The starting design was a 71-residue helical minibinder, set against a HIT family protein from the bacterial candidate phyla.

Target sequence: MESCIFCHIAKKKIPSEVIYEDKDLIAILDIAPVHLGHTLIISKKHYPNILKTPEKILAKMVALGKKIGKKQLEALGAHGFNLTSNTHPAAGQSVMHVHFHIIPRYEKDGLKSWRQKKYKPGEAEKIAKKLQLN

Starting binder: SLIETLIRLIRRVYKQKEPKEDFAEIVRQLVQYYMPELADEVEPVIEKALKNNASKKALFQDVVKVLERNQ

Folding the sequences together gives this model.
């Protein structure tokens, strides 16, 4: 009987306020929102994170996120939105089932940006070489 | 409050026709996800109800009592 909380949501074993649903995805309101309208886009099939998710599913999730973010701007009067997916506990992932947060944002809403760091001389070039994809 | 929201969600899950053991596992997961600081207080209630073969209704009522006193 192994199943995570998002698997239960996808199977309707946990009720939710559904924004969108198709054969691959379900989008619901977060019951502990950052701002009202905070939405979770959840894959119906259990993939632990974006690294294990088929690209076709990721493309659908991002495209749906765009549509939901646009509705947040238009219907909720949001001044912006975040589209994020956390990968691994160090980045804040607590359920190992791929999901995207679509979070409406407002001017001066008091949420902090991450702190910035600086490169030492030559450091950026060395890091870029390590990350080179081609 | 988040506790009131969680109680309402648990009540909706309770009303579904799932077996007691499936209900208990979902409650465990919801508490761990939304109110992890209450997990240690809720778990003994679930374990006792399952050990004693208490009804689904009794399990639900006892979980709600624990959550309500933490508001």

The binder presented its first two helices. On helix 1, T5 touched the target's I31, while L9, R12 and V13 covered the target's I14 and P15. In the connecting loop, Q16 hydrogen-bonded to the backbone of target K13, and E18 formed a salt bridge with that lysine. On helix 2, Q29 hydrogen-bonded to the target's S3 backbone and H8, and I26, L30, Y33 and Y34 lay along a largely nonpolar surface made of target I5, H8, I14, I31, A32 and V95.

Every structure and binding effect here is a prediction model's presumably reasonable guess, not a measurement.

The first variant was T5F/L9F/Q16E, and computed binding went down. F5 added target I14 to its contacts, F9 left target P15 and reached I5, H8 and I9, and E16 formed a salt bridge with target K13. But the binder shifted, and its I26 and L30 lost target I14. The bulkier helix 1 may have gained contacts at the expense of helix 2.

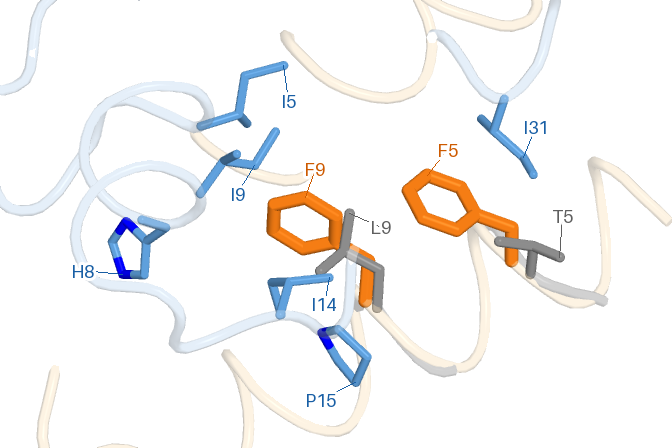
L9F and T5F near target I5, H8, I9, I14, P15 and I31, with the old binder laid onto the new pose, old side chains gray, new ones orange and target residues blue. The close-ups each come from a single predicted structure, whose polar contacts are dashed; the discussion ignores those that don't recur across predictions.

Q16L left predicted affinity about the same, so the starting design stayed. Leucine could not keep the hydrogen bond to the backbone of target K13, but it rested against that residue instead. Helix 2 gained contact with target S3 while losing I14, and these exchanges apparently balanced out.

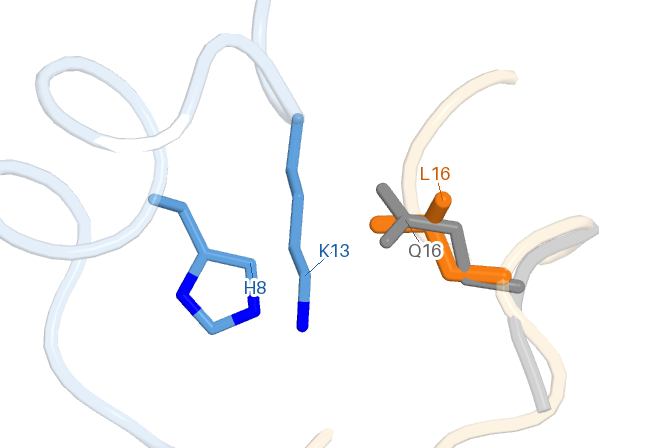
Q16L beside target H8 and K13, with the old binder overlaid on the new pose.

With L2M, computed binding was essentially unchanged, and the swap was not kept. The binder's L2 had only grazed target I31 and A32. Methionine made fuller contact with that isoleucine, while binder L9 lost target P15.

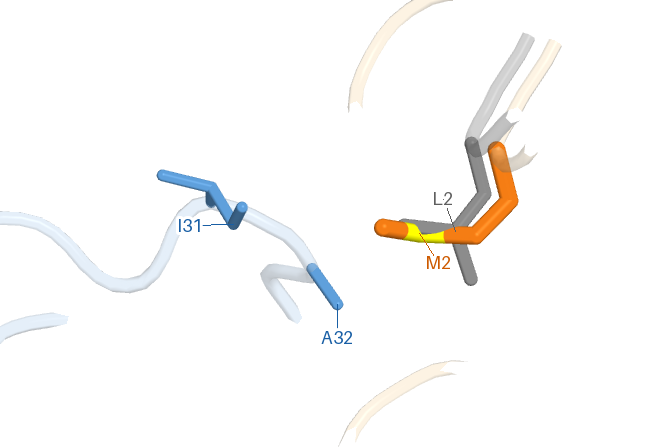
L2M next to target I31 and A32.

V13M/Q16W/Y33L was expected to be a far weaker binder. M13 and W16 both reached target H8, but the loop's hydrogen bond to target K13 disappeared, and L33 touched target F6 in place of I5 and V95. The binder also moved, taking I26 and L30 off target I14. No single swap could be blamed.

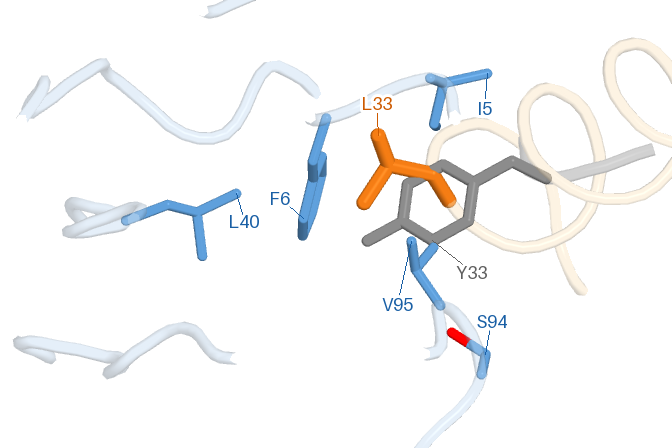
Y33L among target I5, F6, L40, S94 and V95.

For L9M/Q16R/Q29T, predicted affinity decreased sharply. M9 traded target I14 and P15 for I31, and R16 hardly reached the target. T29 touched target I5 and H8 but made neither of glutamine's hydrogen bonds. Threonine is polar but shorter, so insufficient reach may have been part of the cost.

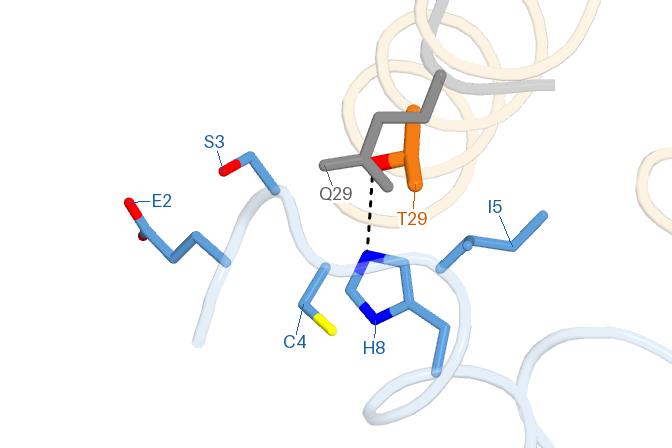
Q29T facing target E2, S3, C4, I5 and H8.

I26L was superior by the score and became the running best. In the middle of helix 2, isoleucine had touched target H8 and I14, whereas leucine settled against S3, C4, I5 and H8. The binder shifted, its E18 gaining a hydrogen bond to target H8 as Q29 lost one. Leucine has the same size but branches farther from the backbone, a shape that probably suited the start of this target helix.

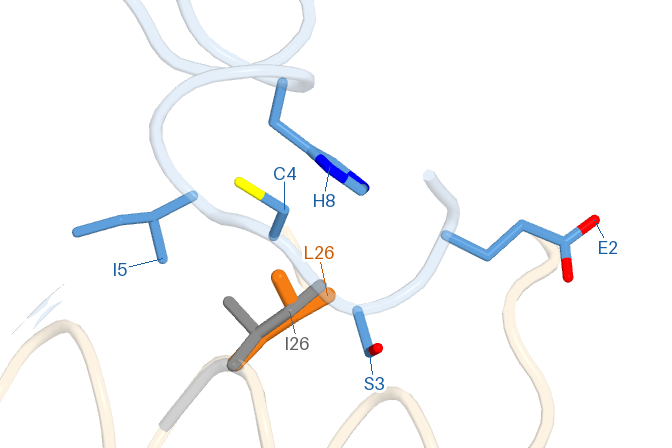
I26L against target E2, S3, C4, I5 and H8, with the old binder overlaid on the new pose.

Adding V13M made computed binding go down. Both side chains touched target I14 from helix 1, so the extra length found no new partner, and farther away binder Y33 lost target H101. The contacts offered little explanation, though a flexible methionine may cost more to hold in place than valine.

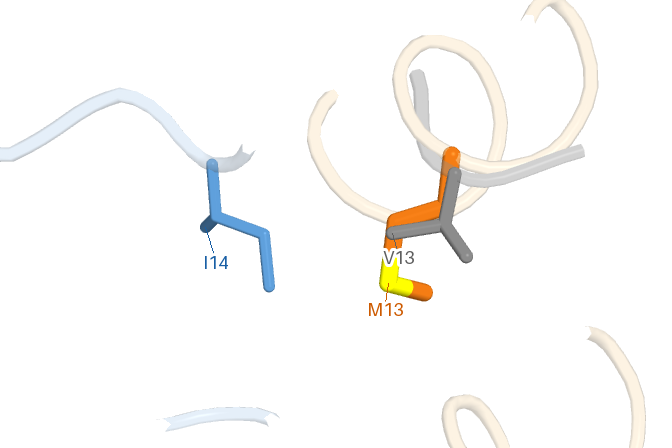
V13M beside target I14.

Q16I/E25A/L30Q came out far inferior by the score. The model could not place this binder with confidence, leaving its contacts unknown. Previously, Q16 had hydrogen-bonded to target K13, E25 had touched target S3 and L30 had leaned on target I5. Putting a polar amide against that isoleucine was one plausible problem.

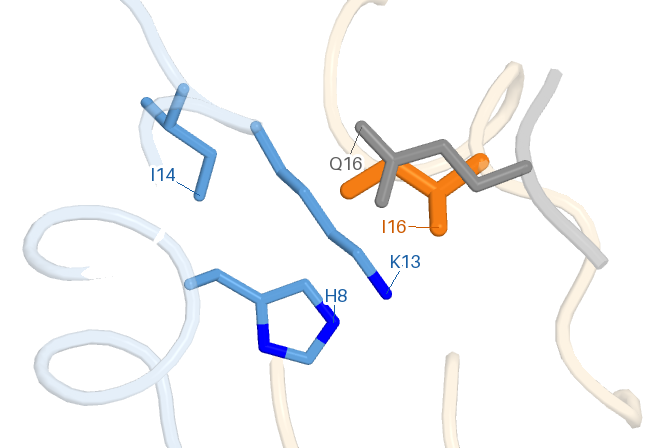
Q16I with target H8, K13 and I14.

Predicted affinity fell steeply with L9W/D22T/Y34L. W9 kept target I14 but exchanged P15 for I31, while T22 and L34 kept their predecessors' partners. Binder Y33 gained target I5 and lost H101. The large tryptophan may have fitted poorly, but these modest contact changes did not explain so large a drop.

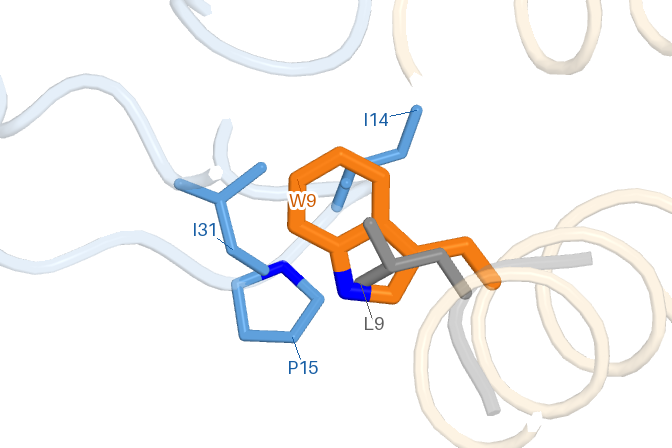
L9W near target I14, P15 and I31.

Y33W was expected to be a weaker binder. In the running best, this helix 2 tyrosine lay among target F6, L40, V95 and H101 and hydrogen-bonded to target D30. Tryptophan found a more uniformly greasy set of target neighbors: I5, F6, I9, I28 and L40. However, the hydrogen bond went, and helix 1 lost contacts with target I14 and I31, suggesting that the larger ring disturbed the fit elsewhere.

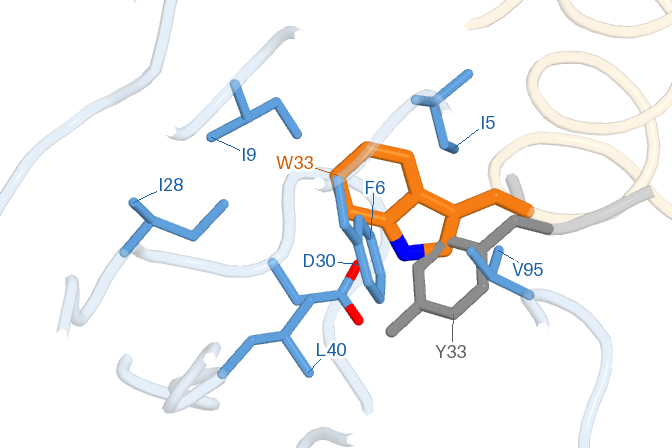
Y33W among target I5, F6, I9, I28, D30, L40 and V95.

Computed binding went down for R12Y/D22Y/Q32M. Y12 spread from target P15 onto K13 and I14, and M32 closed in on target S94. Meanwhile, Y22 kept target E2 but lost S3, and binder L9 lost target I14. The added contacts apparently did not make up for those given away.

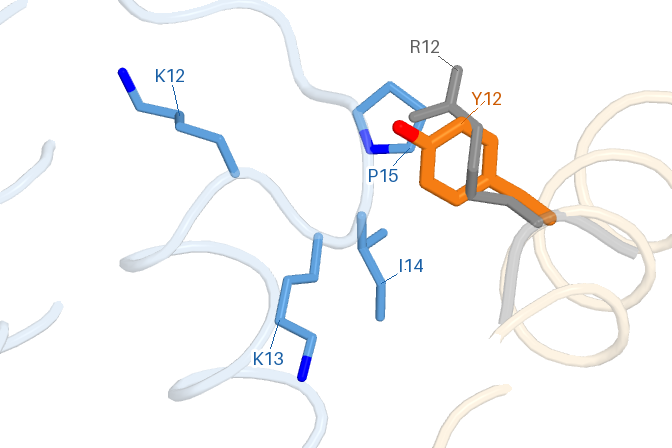
R12Y alongside target K12, K13, I14 and P15.

The single swap L9R decreased predicted affinity. Locally it looked attractive: arginine kept target I14 and P15, hydrogen-bonded to the P15 backbone and formed a salt bridge with target E17. Yet the binder shifted, its L2 leaving target I31 and A32 and its V13 leaving target I14. Charged groups must shed water to pair up, which may have limited the benefit of the new bonds.

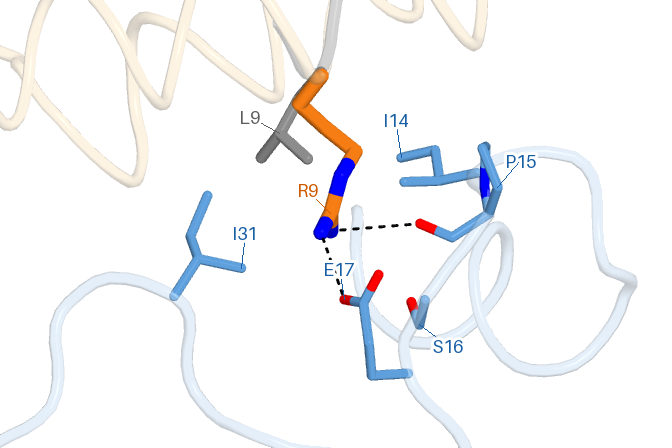
L9R near target I14, P15, S16, E17 and I31, with the old binder overlaid on the new pose.

With I10V/Q16L/Y34A, computed binding went up, and all three swaps entered the running best. V10 had no consistent target partner, L16 touched target K13 without a hydrogen bond, and the small A34 still reached target I31. Binder R12 now bonded to the target's K13 backbone, while binder Y33 gained target I5 and I31 and gave up its bond to D30. Trimming position 34 may have made room for its neighbor, though that swap was never tested alone.

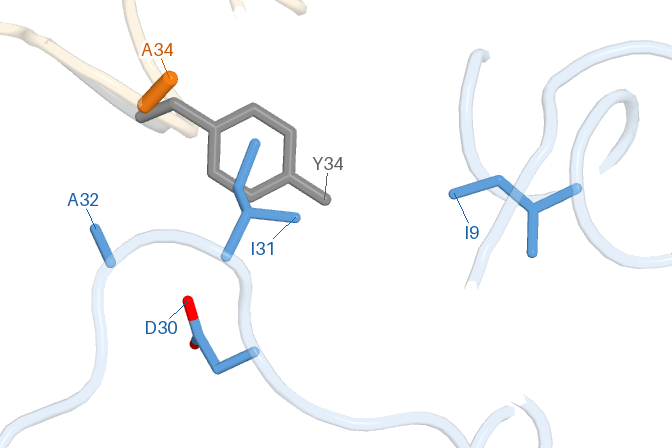
Y34A beside target I9, D30, I31 and A32.

L9R/V27I/E37G was expected to be a much weaker binder. R9 replaced leucine's nonpolar contact with target P15 by a backbone hydrogen bond, and binder L30 and Y33 both lost target I5. Neither I27 nor G37 steadily touched the target. Arginine had already been unfavorable alone, and glycine may also have loosened helix 3.

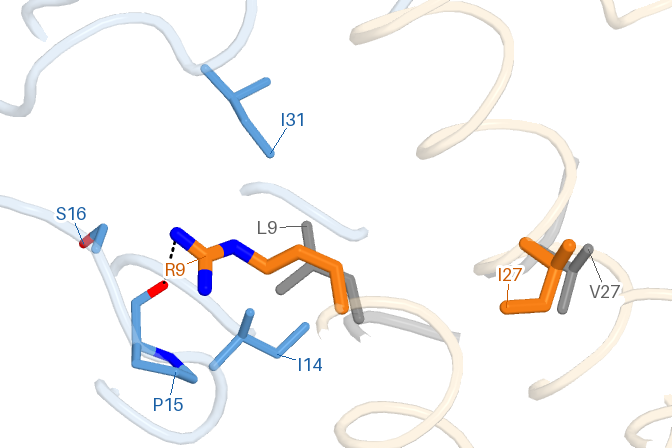
L9R and V27I with target I14, P15, S16 and I31.

Predicted affinity dropped heavily with L26I/Q29Y/L30Y, and no reliable placement emerged. The three replaced residues had all converged on target I5, with Q29 also hydrogen-bonding to the backbone of target S3 and I5. Two aromatic rings may have overcrowded this spot, on top of undoing the helpful swap at position 26.

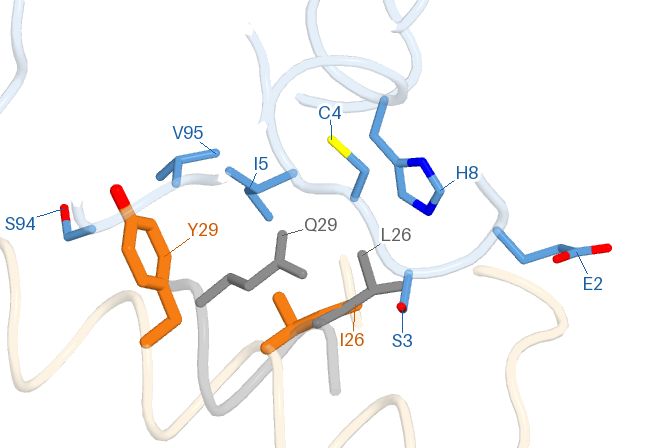
Q29Y and L26I with target E2, S3, C4, I5, H8, S94 and V95.

E18V/V27I/Y33M increased predicted affinity and took over as the running best. V18 gave up a hydrogen bond to target H8 and touched target E2, while binder L16 gained contact with that histidine. M33 kept target I5 and F6 and exchanged I31 and L40 for V95. I27 made no steady target contact. Flexible methionine may have conformed well to the nonpolar patch, but the gain belonged to the three swaps together.

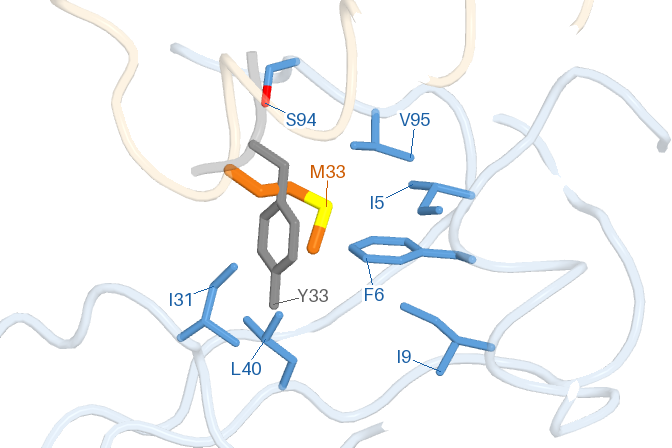
Y33M among target I5, F6, I9, I31, L40, S94 and V95.

By the score, L16Y/E25R/A34P was far inferior. Y16 kept target H8 and hydrogen-bonded to the K13 backbone, and R25 and P34 retained target S3 and I31, respectively. However, binder R12 and V13 both lost target I14, and binder D22 lost target E2. Proline lacks the backbone hydrogen-bond donor that helices use, so distortion of helix 2 was a possible contributor.

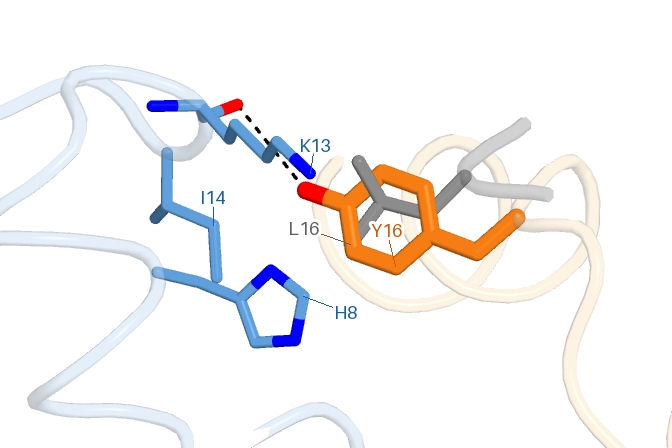
L16Y beside target H8, K13 and I14.

Q29W sent computed binding far down and left the binder's position uncertain. Glutamine had nestled against target I5 and V95 while hydrogen-bonding to the backbone of target S3 and I5. Its slim amide can both donate and accept hydrogen bonds, a role that bulky tryptophan probably could not fill.

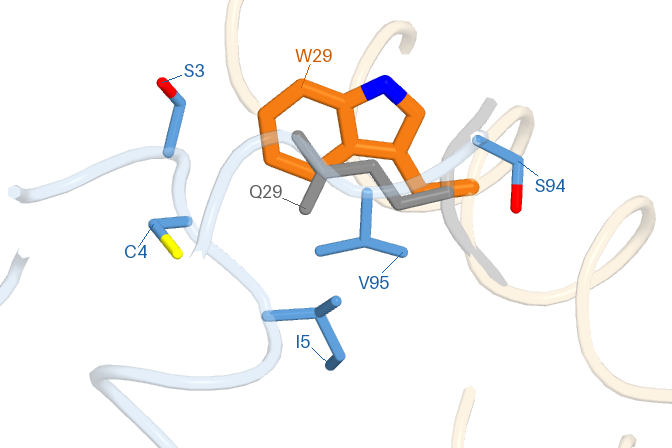
Q29W with target S3, C4, I5, S94 and V95.

The overall best design carried I10V/Q16L/E18V/I26L/V27I/Y33M/Y34A. It was expected to be a far stronger binder than the start, and its interface was predicted with confidence.

Final binder: SLIETLIRLVRRVYKLKVPKEDFAELIRQLVQMAMPELADEVEPVIEKALKNNASKKALFQDVVKVLERNQ

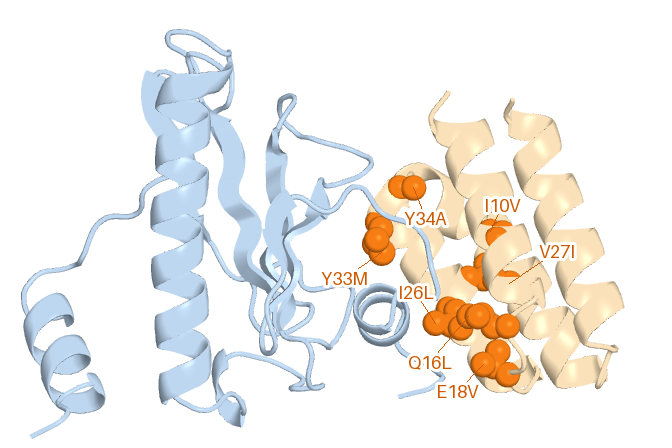
The whole final complex, with the target pale blue, the binder pale orange and the side chains that differ from the start as orange spheres.

For this target, the predictions favored a binder whose helix 2 fitted closely around target S3, C4, I5 and H8. Leucine at binder position 26 was the only swap shown to help on its own. Beside it, Q29 supplied hydrogen bonds to the target backbone and L30 covered target I5. Every variant that replaced Q29 had far lower predicted affinity. Farther along, the favored combination put a flexible, nonpolar M33 against target I5, F6 and V95, and a small A34 against target I31.

Helix 1 and the loop held a second patch, at target K13, I14 and P15. Here the predictions favored modest nonpolar side chains at binder L9 and V13, with R12 bonding to the target backbone. Leucine at binder position 16 was neutral alone, and valine at 18 appeared only as part of a favorable combination.

The clearest swaps to avoid, each lowering computed binding by itself, were L9R, V13M, Q29W and Y33W. Aromatics at binder position 9, replacements for L30 and proline at 34 were also suspect, though tested only alongside other swaps. Bigger side chains and extra bonds often came with lost contacts elsewhere, and the predictions tended to prefer similar or smaller side chains that kept both helices seated.